The starting design is a nanobody of 121 residues, modelled against a chagasin domain-containing protein of the proteinase inhibitor I42 family from Hyphomicrobiales. Both chains are numbered sequentially, with no antibody numbering scheme.

Target sequence: MALALAAPVARAQQAMRLAPGESRVLTFAENPSTGYTWAIDKAASQGLDIVAIEDLGHSRGADMPGAPGTRRWSLRALKPGHAEILFANRRPWERTPIETRRVVVDVAQ

Starting nanobody: QVQLQESGGGLEQPGGSLRLSCATSGVLSGLKEVGWYRQAPGKQRELVATFIGEVNINYADFVEGRFTISRDNAKNTVYLQMNGLRPEDTAVYYCHALRRTGDPFVSDLYWGQGTQVTVSS

Computed backbone of the complex, before any changes:
Amino acid sequence: MALALAAPVARAQQAMRLAPGESRVLTFAENPSTGYTWAIDKAASQGLDIVAIEDLGHSRGADMPGAPGTRRWSLRALKPGHAEILFANRRPWERTPIETRRVVVDVAQ
Amino acid sequence: QVQLQESGGGLEQPGGSLRLSCATSGVLSGLKEVGWYRQAPGKQRELVATFIGEVNINYADFVEGRFTISRDNAKNTVYLQMNGLRPEDTAVYYCHALRRTGDPFVSDLYWGQGTQVTVSS
């Protein structure tokens, strides 16, 4: 028996709501000097056809020594639907990420 | 909604200069970020230079001191002075702006239409 929650808790996992054509940037903290980088886990994601996702790469933080960097992703809504995108922060040669982020997207009619 | 309009692109020789402008329809000082990305044919769009807030600036490593971003808040305009141009700088240059949404991990994203910079080989 699959125990399914009919809906996630809205406050903790609120869907990003977009109209077709709208874009957002997602910004995640990243320190690639340790080998850990963000990537999309396509196998654990769903509905990817309703969005265009562009990896905008790593950017250094503020122009200060020791400031953390970020990885950025643009997300553009293509068509109505529901997507769940799993981002994982891992070393590419290791299976287990140190961190994951699930992004829920609803694109309106 | 923020509208962005680039201008100033063109054809240059290696070692030449161009100045790009980006006029914004919104108040420039209220944006989370405003700056420049570029995209060469067949490549991913990449950061060139951006203001983070009003005074902090982030340059991509490939800039190597050749480009300078600046702004005029009274005109709601951001500039990219490009010196020492190289053929690998050939790309469409896009102005981008981020507006805060209340979620620190998510920003509203706006692009201009792009302006072509071509540096002859």

The nanobody lays its CDR3 loop alongside a strand of the target. Backbone hydrogen bonds join its F105, S107 and L109 to the target's T27, V25 and S23, respectively, while its V106 rests against the target's M16, R24 and L26. Nanobody residues E33, R45 and D108 form salt bridges with the target's R72, E54 and R24, in that order.

The structures here are computed, not measured, and every outcome reflects how a model rates the interface. Each mutant is compared with the parent sequence, meaning the best design so far, and every replacement is in the nanobody.

What happens when E33D in CDR1 is paired with L109P in CDR3?

Prediction: The pair is harmless, and the parent sequence stays. The shorter D33 still bridges to the target's R72. Proline has no backbone NH to donate, and P109 loses the hydrogen bond to the target's S23 and the contact with S74, resting instead on S23, R24 and V25. The whole pose shifts, with the nanobody's N58 gaining the target's S59 and its Y37 leaving L56, so gains may offset losses.

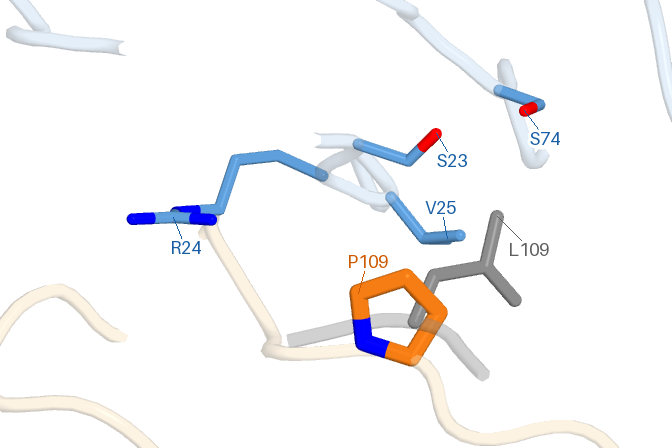
L109P beside the target's S23, R24, V25 and S74, with the old side chain gray, the new one orange and target residues blue. In every panel, a dashed line is a polar contact in that particular model; a bond that most other predictions lack is treated as absent in the text.

What does D108W do in CDR3?

Prediction: This mutant scores far below the parent sequence. D108 lies against the target's R24 and pairs with its charge. With tryptophan, the model finds no reliable placement for the nanobody, so there are no new contacts to examine. The large double ring may be hard to accommodate.

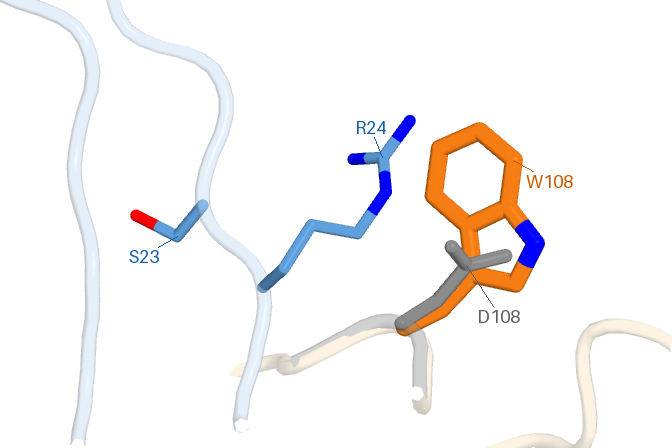
D108W with the target's S23 and R24.

How does L98I, near the base of CDR3, compare?

Prediction: It scores level with the parent sequence and is not kept. Leucine and isoleucine are hydrophobic and equal in size, and both touch the target's V25. Elsewhere, the nanobody's N58 loses its hydrogen bond to the target's R60 backbone, at no evident net cost.

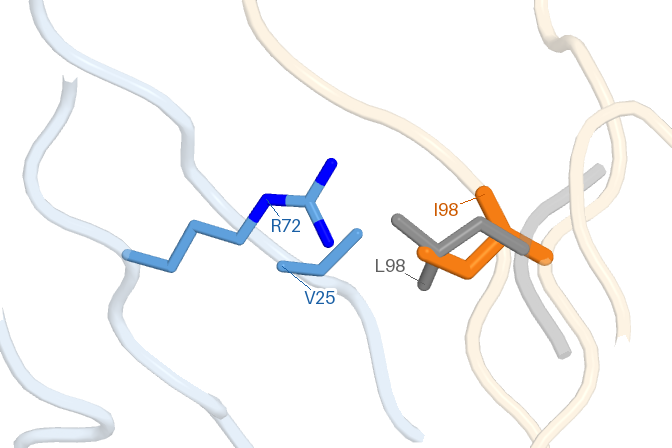
L98I with the target's V25 and R72.

What about R100A and D108Y together, both in CDR3?

Prediction: The combination is computed to be neutral, leaving the parent sequence in place. Neither arginine nor alanine at 100 keeps steady contact with the target. Y108 gives up the salt bridge but still lies against the target's R24, a familiar arrangement for an aromatic ring and an arginine.

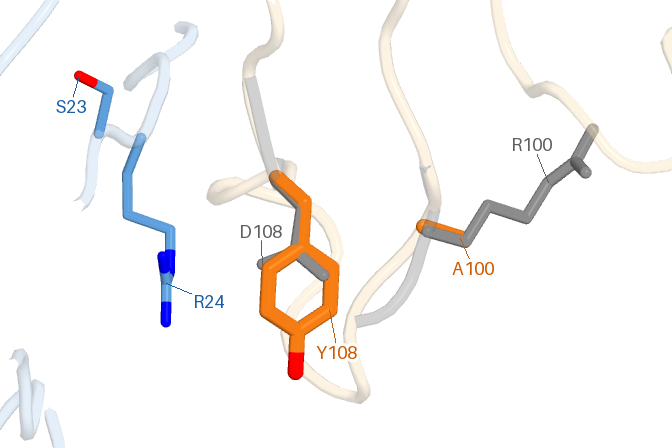
D108Y and R100A, with the target's S23 and R24.

What follows from I57R in CDR2 plus S107M in CDR3?

Prediction: The mutant binds much more weakly in the model, which cannot settle on a pose. In the parent sequence, I57 has no lasting target contact, while S107 pairs its backbone with the target's V25. Methionine might crowd that pairing, or arginine might disturb CDR2, but their effects cannot be separated.

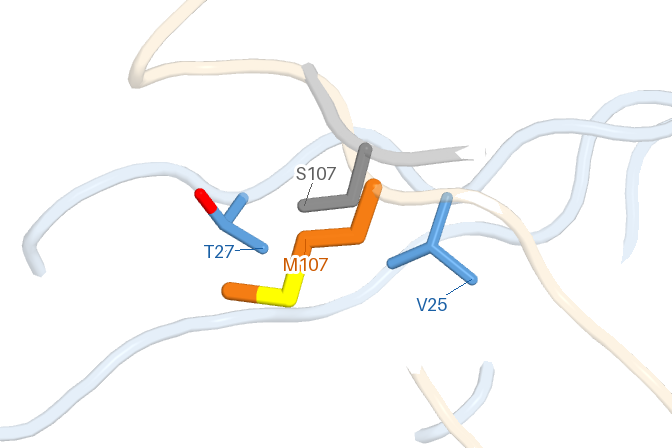
S107M with the target's V25 and T27.

What if F105G removes a ring from CDR3?

Prediction: The replacement is harmless, though it is not carried forward. Glycine loses phenylalanine's contact with the target's R101 but keeps the backbone hydrogen bond to T27. The ring apparently adds little here.

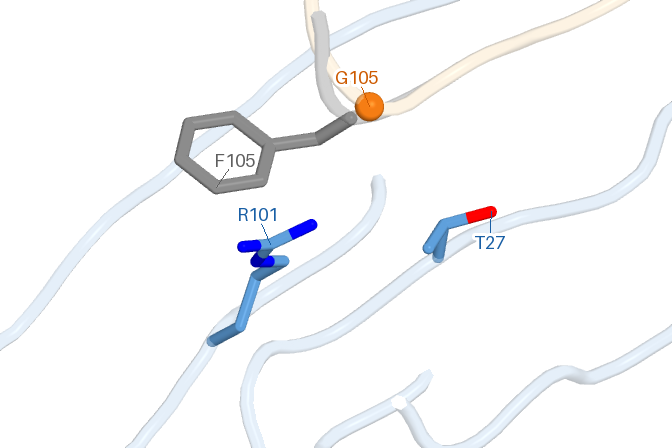
F105G with the target's T27 and R101.

How does L109K fare in CDR3?

Prediction: It is very harmful, and no dependable pose emerges. L109 pairs its backbone with the target's S23 and nestles against S23, R24 and S74. Lysine probably struggles because it brings a positive charge to a packed site beside the target's R24.

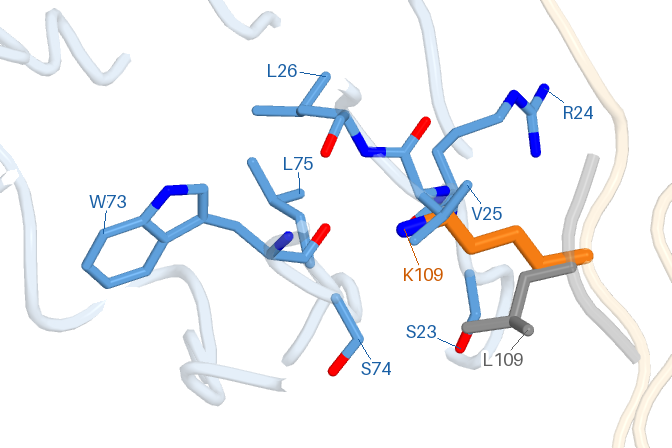
L109K laid onto the earlier design's pose, with the target's S23, R24, V25, L26, W73, S74 and L75.

What does an acid do in CDR3, with F105D?

Prediction: The mutant is expected to bind more tightly, and it becomes the parent sequence. The backbone bond to the target's T27 remains, and the ring's contact with R101 gives way to a salt bridge. That charge pair plausibly contributes to this gain.

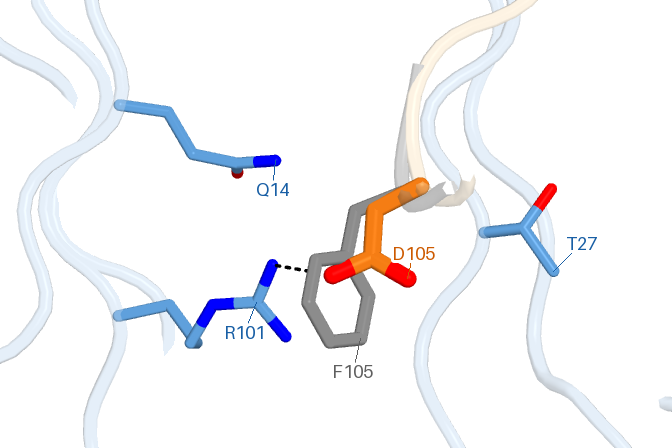
F105D with the target's Q14, T27 and R101.

And D108Y alone, with D105 now in place?

Prediction: It makes no clear difference and is set aside. Tyrosine again trades the salt bridge with the target's R24 for packing against it. The lost charge is therefore unlikely to explain the tryptophan result by itself.

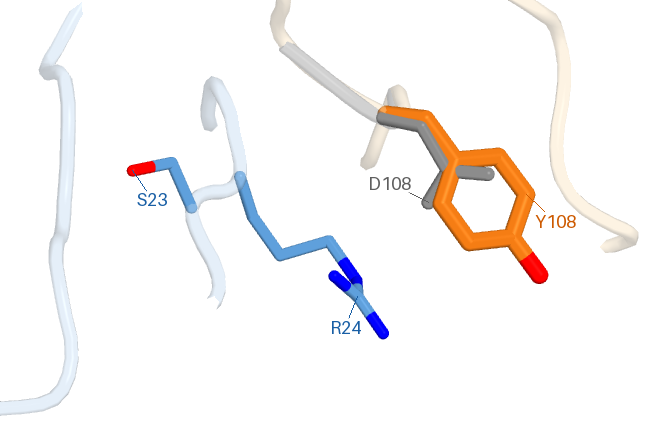
D108Y with the target's S23 and R24.

Where does D105Y leave the CDR3 interface?

Prediction: The replacement is computed to be unfavorable, so D105 stays. Tyrosine keeps the backbone bond to the target's T27 and leans on R101 without a salt bridge. This resembles the original phenylalanine, which also scores below aspartate.

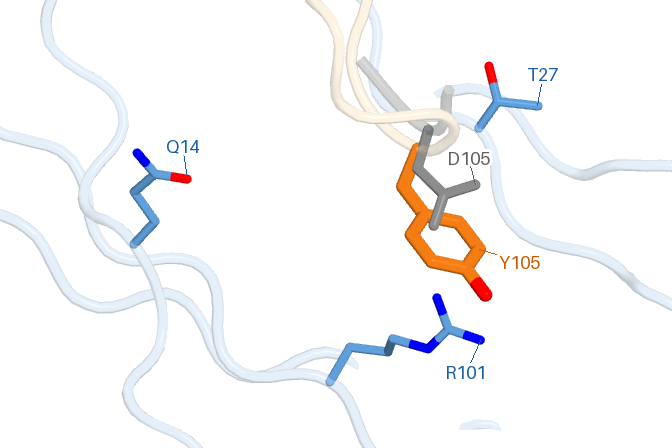
D105Y with the target's Q14, T27 and R101.

What happens when D105R reverses the charge?

Prediction: This mutant scores above the parent sequence and takes its place. R105 keeps the bond to the target's T27, packs against R101 and forms a hydrogen bond to it through its own backbone. The salt bridge is gone and two positive charges now sit close together. The new contacts may outweigh the repulsion, but simple charge matching does not explain the result.

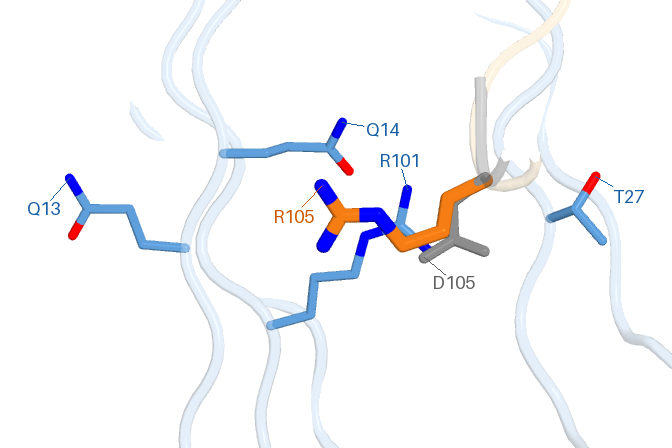
D105R with the target's Q13, Q14, T27 and R101.

What is the effect of N58E in CDR2?

Prediction: It is neutral, and N58 is retained. Asparagine hydrogen bonds to the backbone of the target's R60. The longer glutamate keeps that bond, adds bonds to S59 and the G61 backbone, and lies along this stretch, while the nanobody's I52 also reaches G61. The contacts do not reveal why this broader footprint brings no gain.

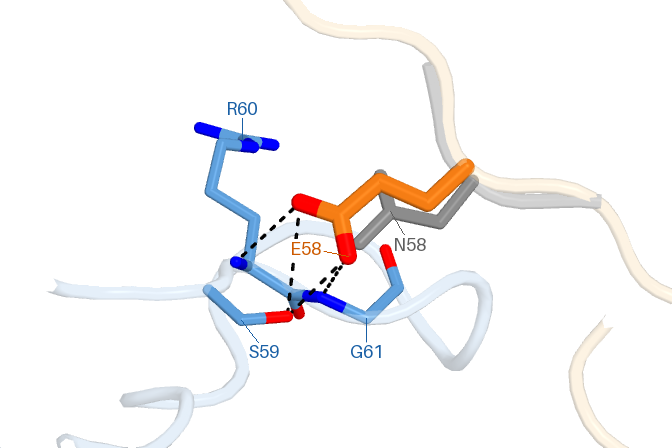
N58E with the target's S59, R60 and G61.

How do L98F and R105D work together in CDR3?

Prediction: The pair is helpful and gives the new parent sequence. D105 recovers its salt bridge with the target's R101 in place of arginine's packing and extra hydrogen bond. F98 keeps leucine's contact with the target's V25 and also reaches R72. In the framework, Y37 gains a hydrogen bond to the target's R72, and R45 settles against L56. This mutant differs from the earlier, lower-scoring D105 parent only by L98F, which points to the larger ring as the source of the gain.

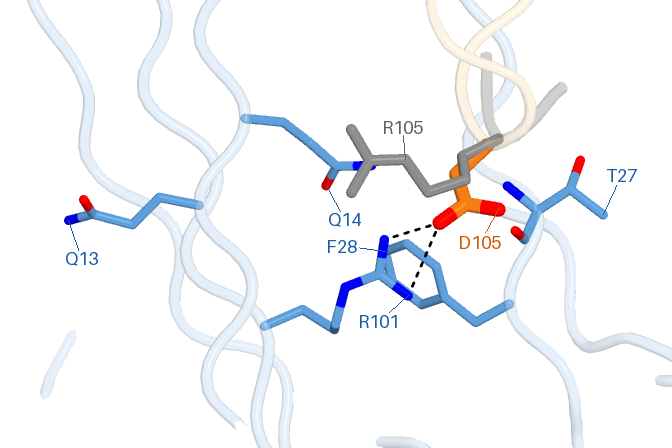
R105D with the target's Q13, Q14, T27, F28 and R101.

What comes of combining D105G with L109I in CDR3?

Prediction: The mutant is expected to bind far more weakly. G105 holds the backbone bond to the target's T27 but loses the bridge to R101. I109 still touches the target's S23, R24 and V25, yet lacks leucine's backbone bond to S23 and its contact with S74. The nanobody's R45 also leaves the target's L56. Either replacement could contribute to the drop.

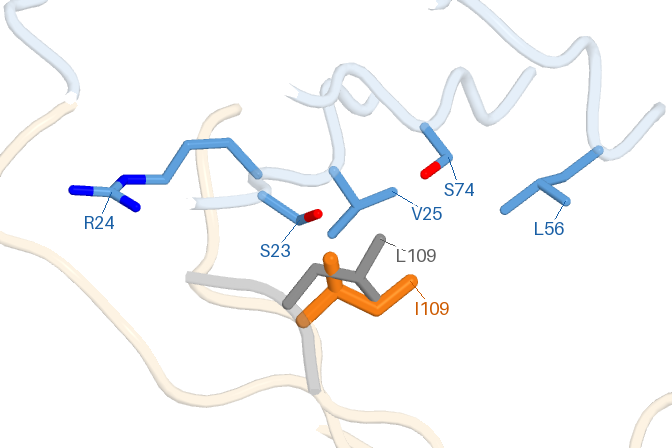
L109I with the target's S23, R24, V25, L56 and S74.

What about E33W in CDR1 with D103L in CDR3?

Prediction: Together they are strongly unfavorable, and the model gives no trustworthy pose. In the parent sequence, E33 bridges to the target's R72 and D103 hydrogen bonds to Q14. Hydrophobic side chains cannot reproduce these acidic contacts, though which loss matters more is unknown.

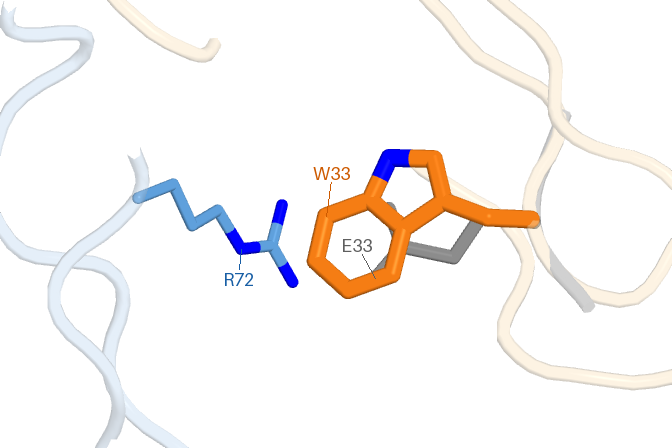
E33W laid onto the earlier design's pose, with the target's R72.

What does one more carbon do in CDR3, with V106I?

Prediction: It is harmless, and valine stays. Both branched side chains sit against the target's M16, R24 and L26, suggesting that this largely hydrophobic patch has room for either. The nanobody's D105 gains a hydrogen bond to the target's Q14, while its F98 loses contact with R72.

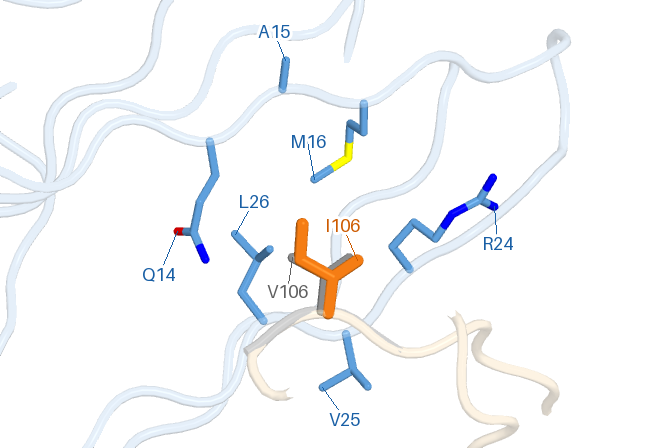
V106I with the target's Q14, A15, M16, R24, V25 and L26.

How does L109V compare in CDR3?

Prediction: It scores below the parent sequence. Like isoleucine, valine touches the target's S23, R24 and V25 but loses S74 and the backbone bond to S23. Branching next to the backbone may suit this spot poorly. Those lost contacts are not a complete explanation, since the proline mutant lacks them too and holds level, albeit with E33D and a shifted pose.

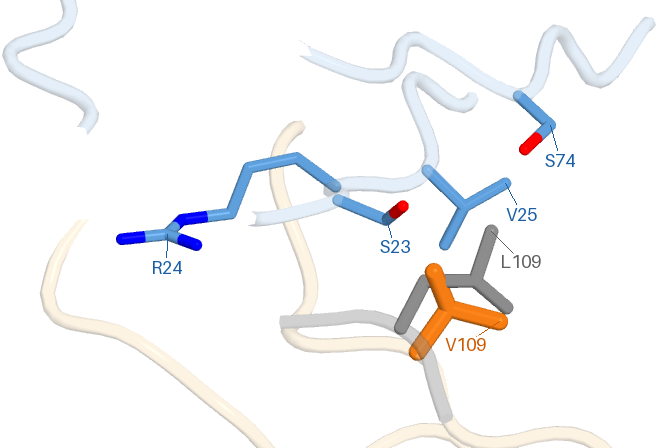
L109V with the target's S23, R24, V25 and S74.

What does the hydrophobic replacement D105I do?

Prediction: It scores about the same as the parent sequence, which is retained. Isoleucine preserves the backbone bond to the target's T27 and exchanges the salt bridge for packing against F28 and R101. That packing may make up for the missing charge pair.

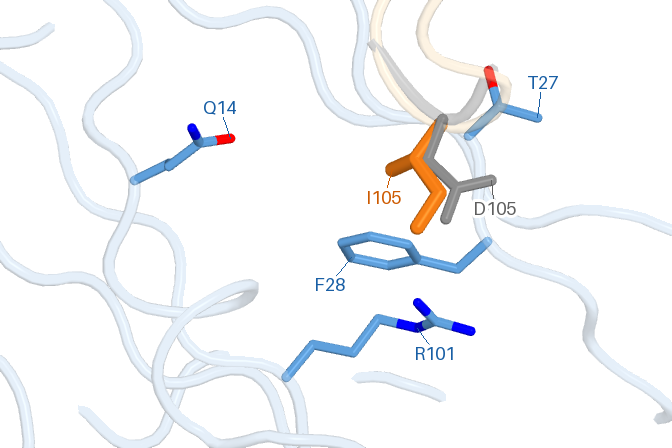
D105I with the target's Q14, T27, F28 and R101.

The best design overall carries L98F and F105D. It scores far above the starting design, and its interface is predicted with confidence.

Final nanobody: QVQLQESGGGLEQPGGSLRLSCATSGVLSGLKEVGWYRQAPGKQRELVATFIGEVNINYADFVEGRFTISRDNAKNTVYLQMNGLRPEDTAVYYCHAFRRTGDPDVSDLYWGQGTQVTVSS

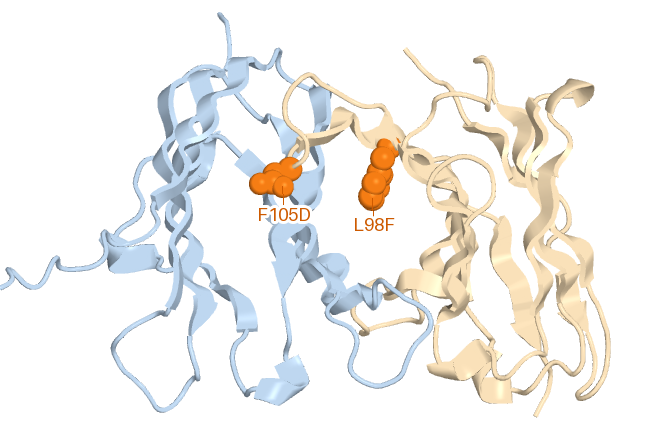
The whole final complex, with the target pale blue, the nanobody pale orange and the side chains that differ from the start as orange spheres.

For this target, the predictions favor a CDR3 whose positions 105, 107 and 109 pair through the backbone with the target's T27, V25 and S23. Around that pairing, they favor phenylalanine at 98 to reach the target's V25 and R72, valine or isoleucine at 106 against M16, R24 and L26, and leucine at 109. Position 105, facing the target's R101, follows no single charge rule: aspartate, arginine and isoleucine each do well in the backgrounds tried, while aromatic rings do less well. Position 108 accepts aspartate or tyrosine against the target's R24.

The predictions argue against tryptophan at 108 and lysine or valine at 109. They also favor keeping an acid at 33 for the target's R72, along with D103, I57 and S107, and avoiding isoleucine at 109, although that evidence comes only from paired replacements.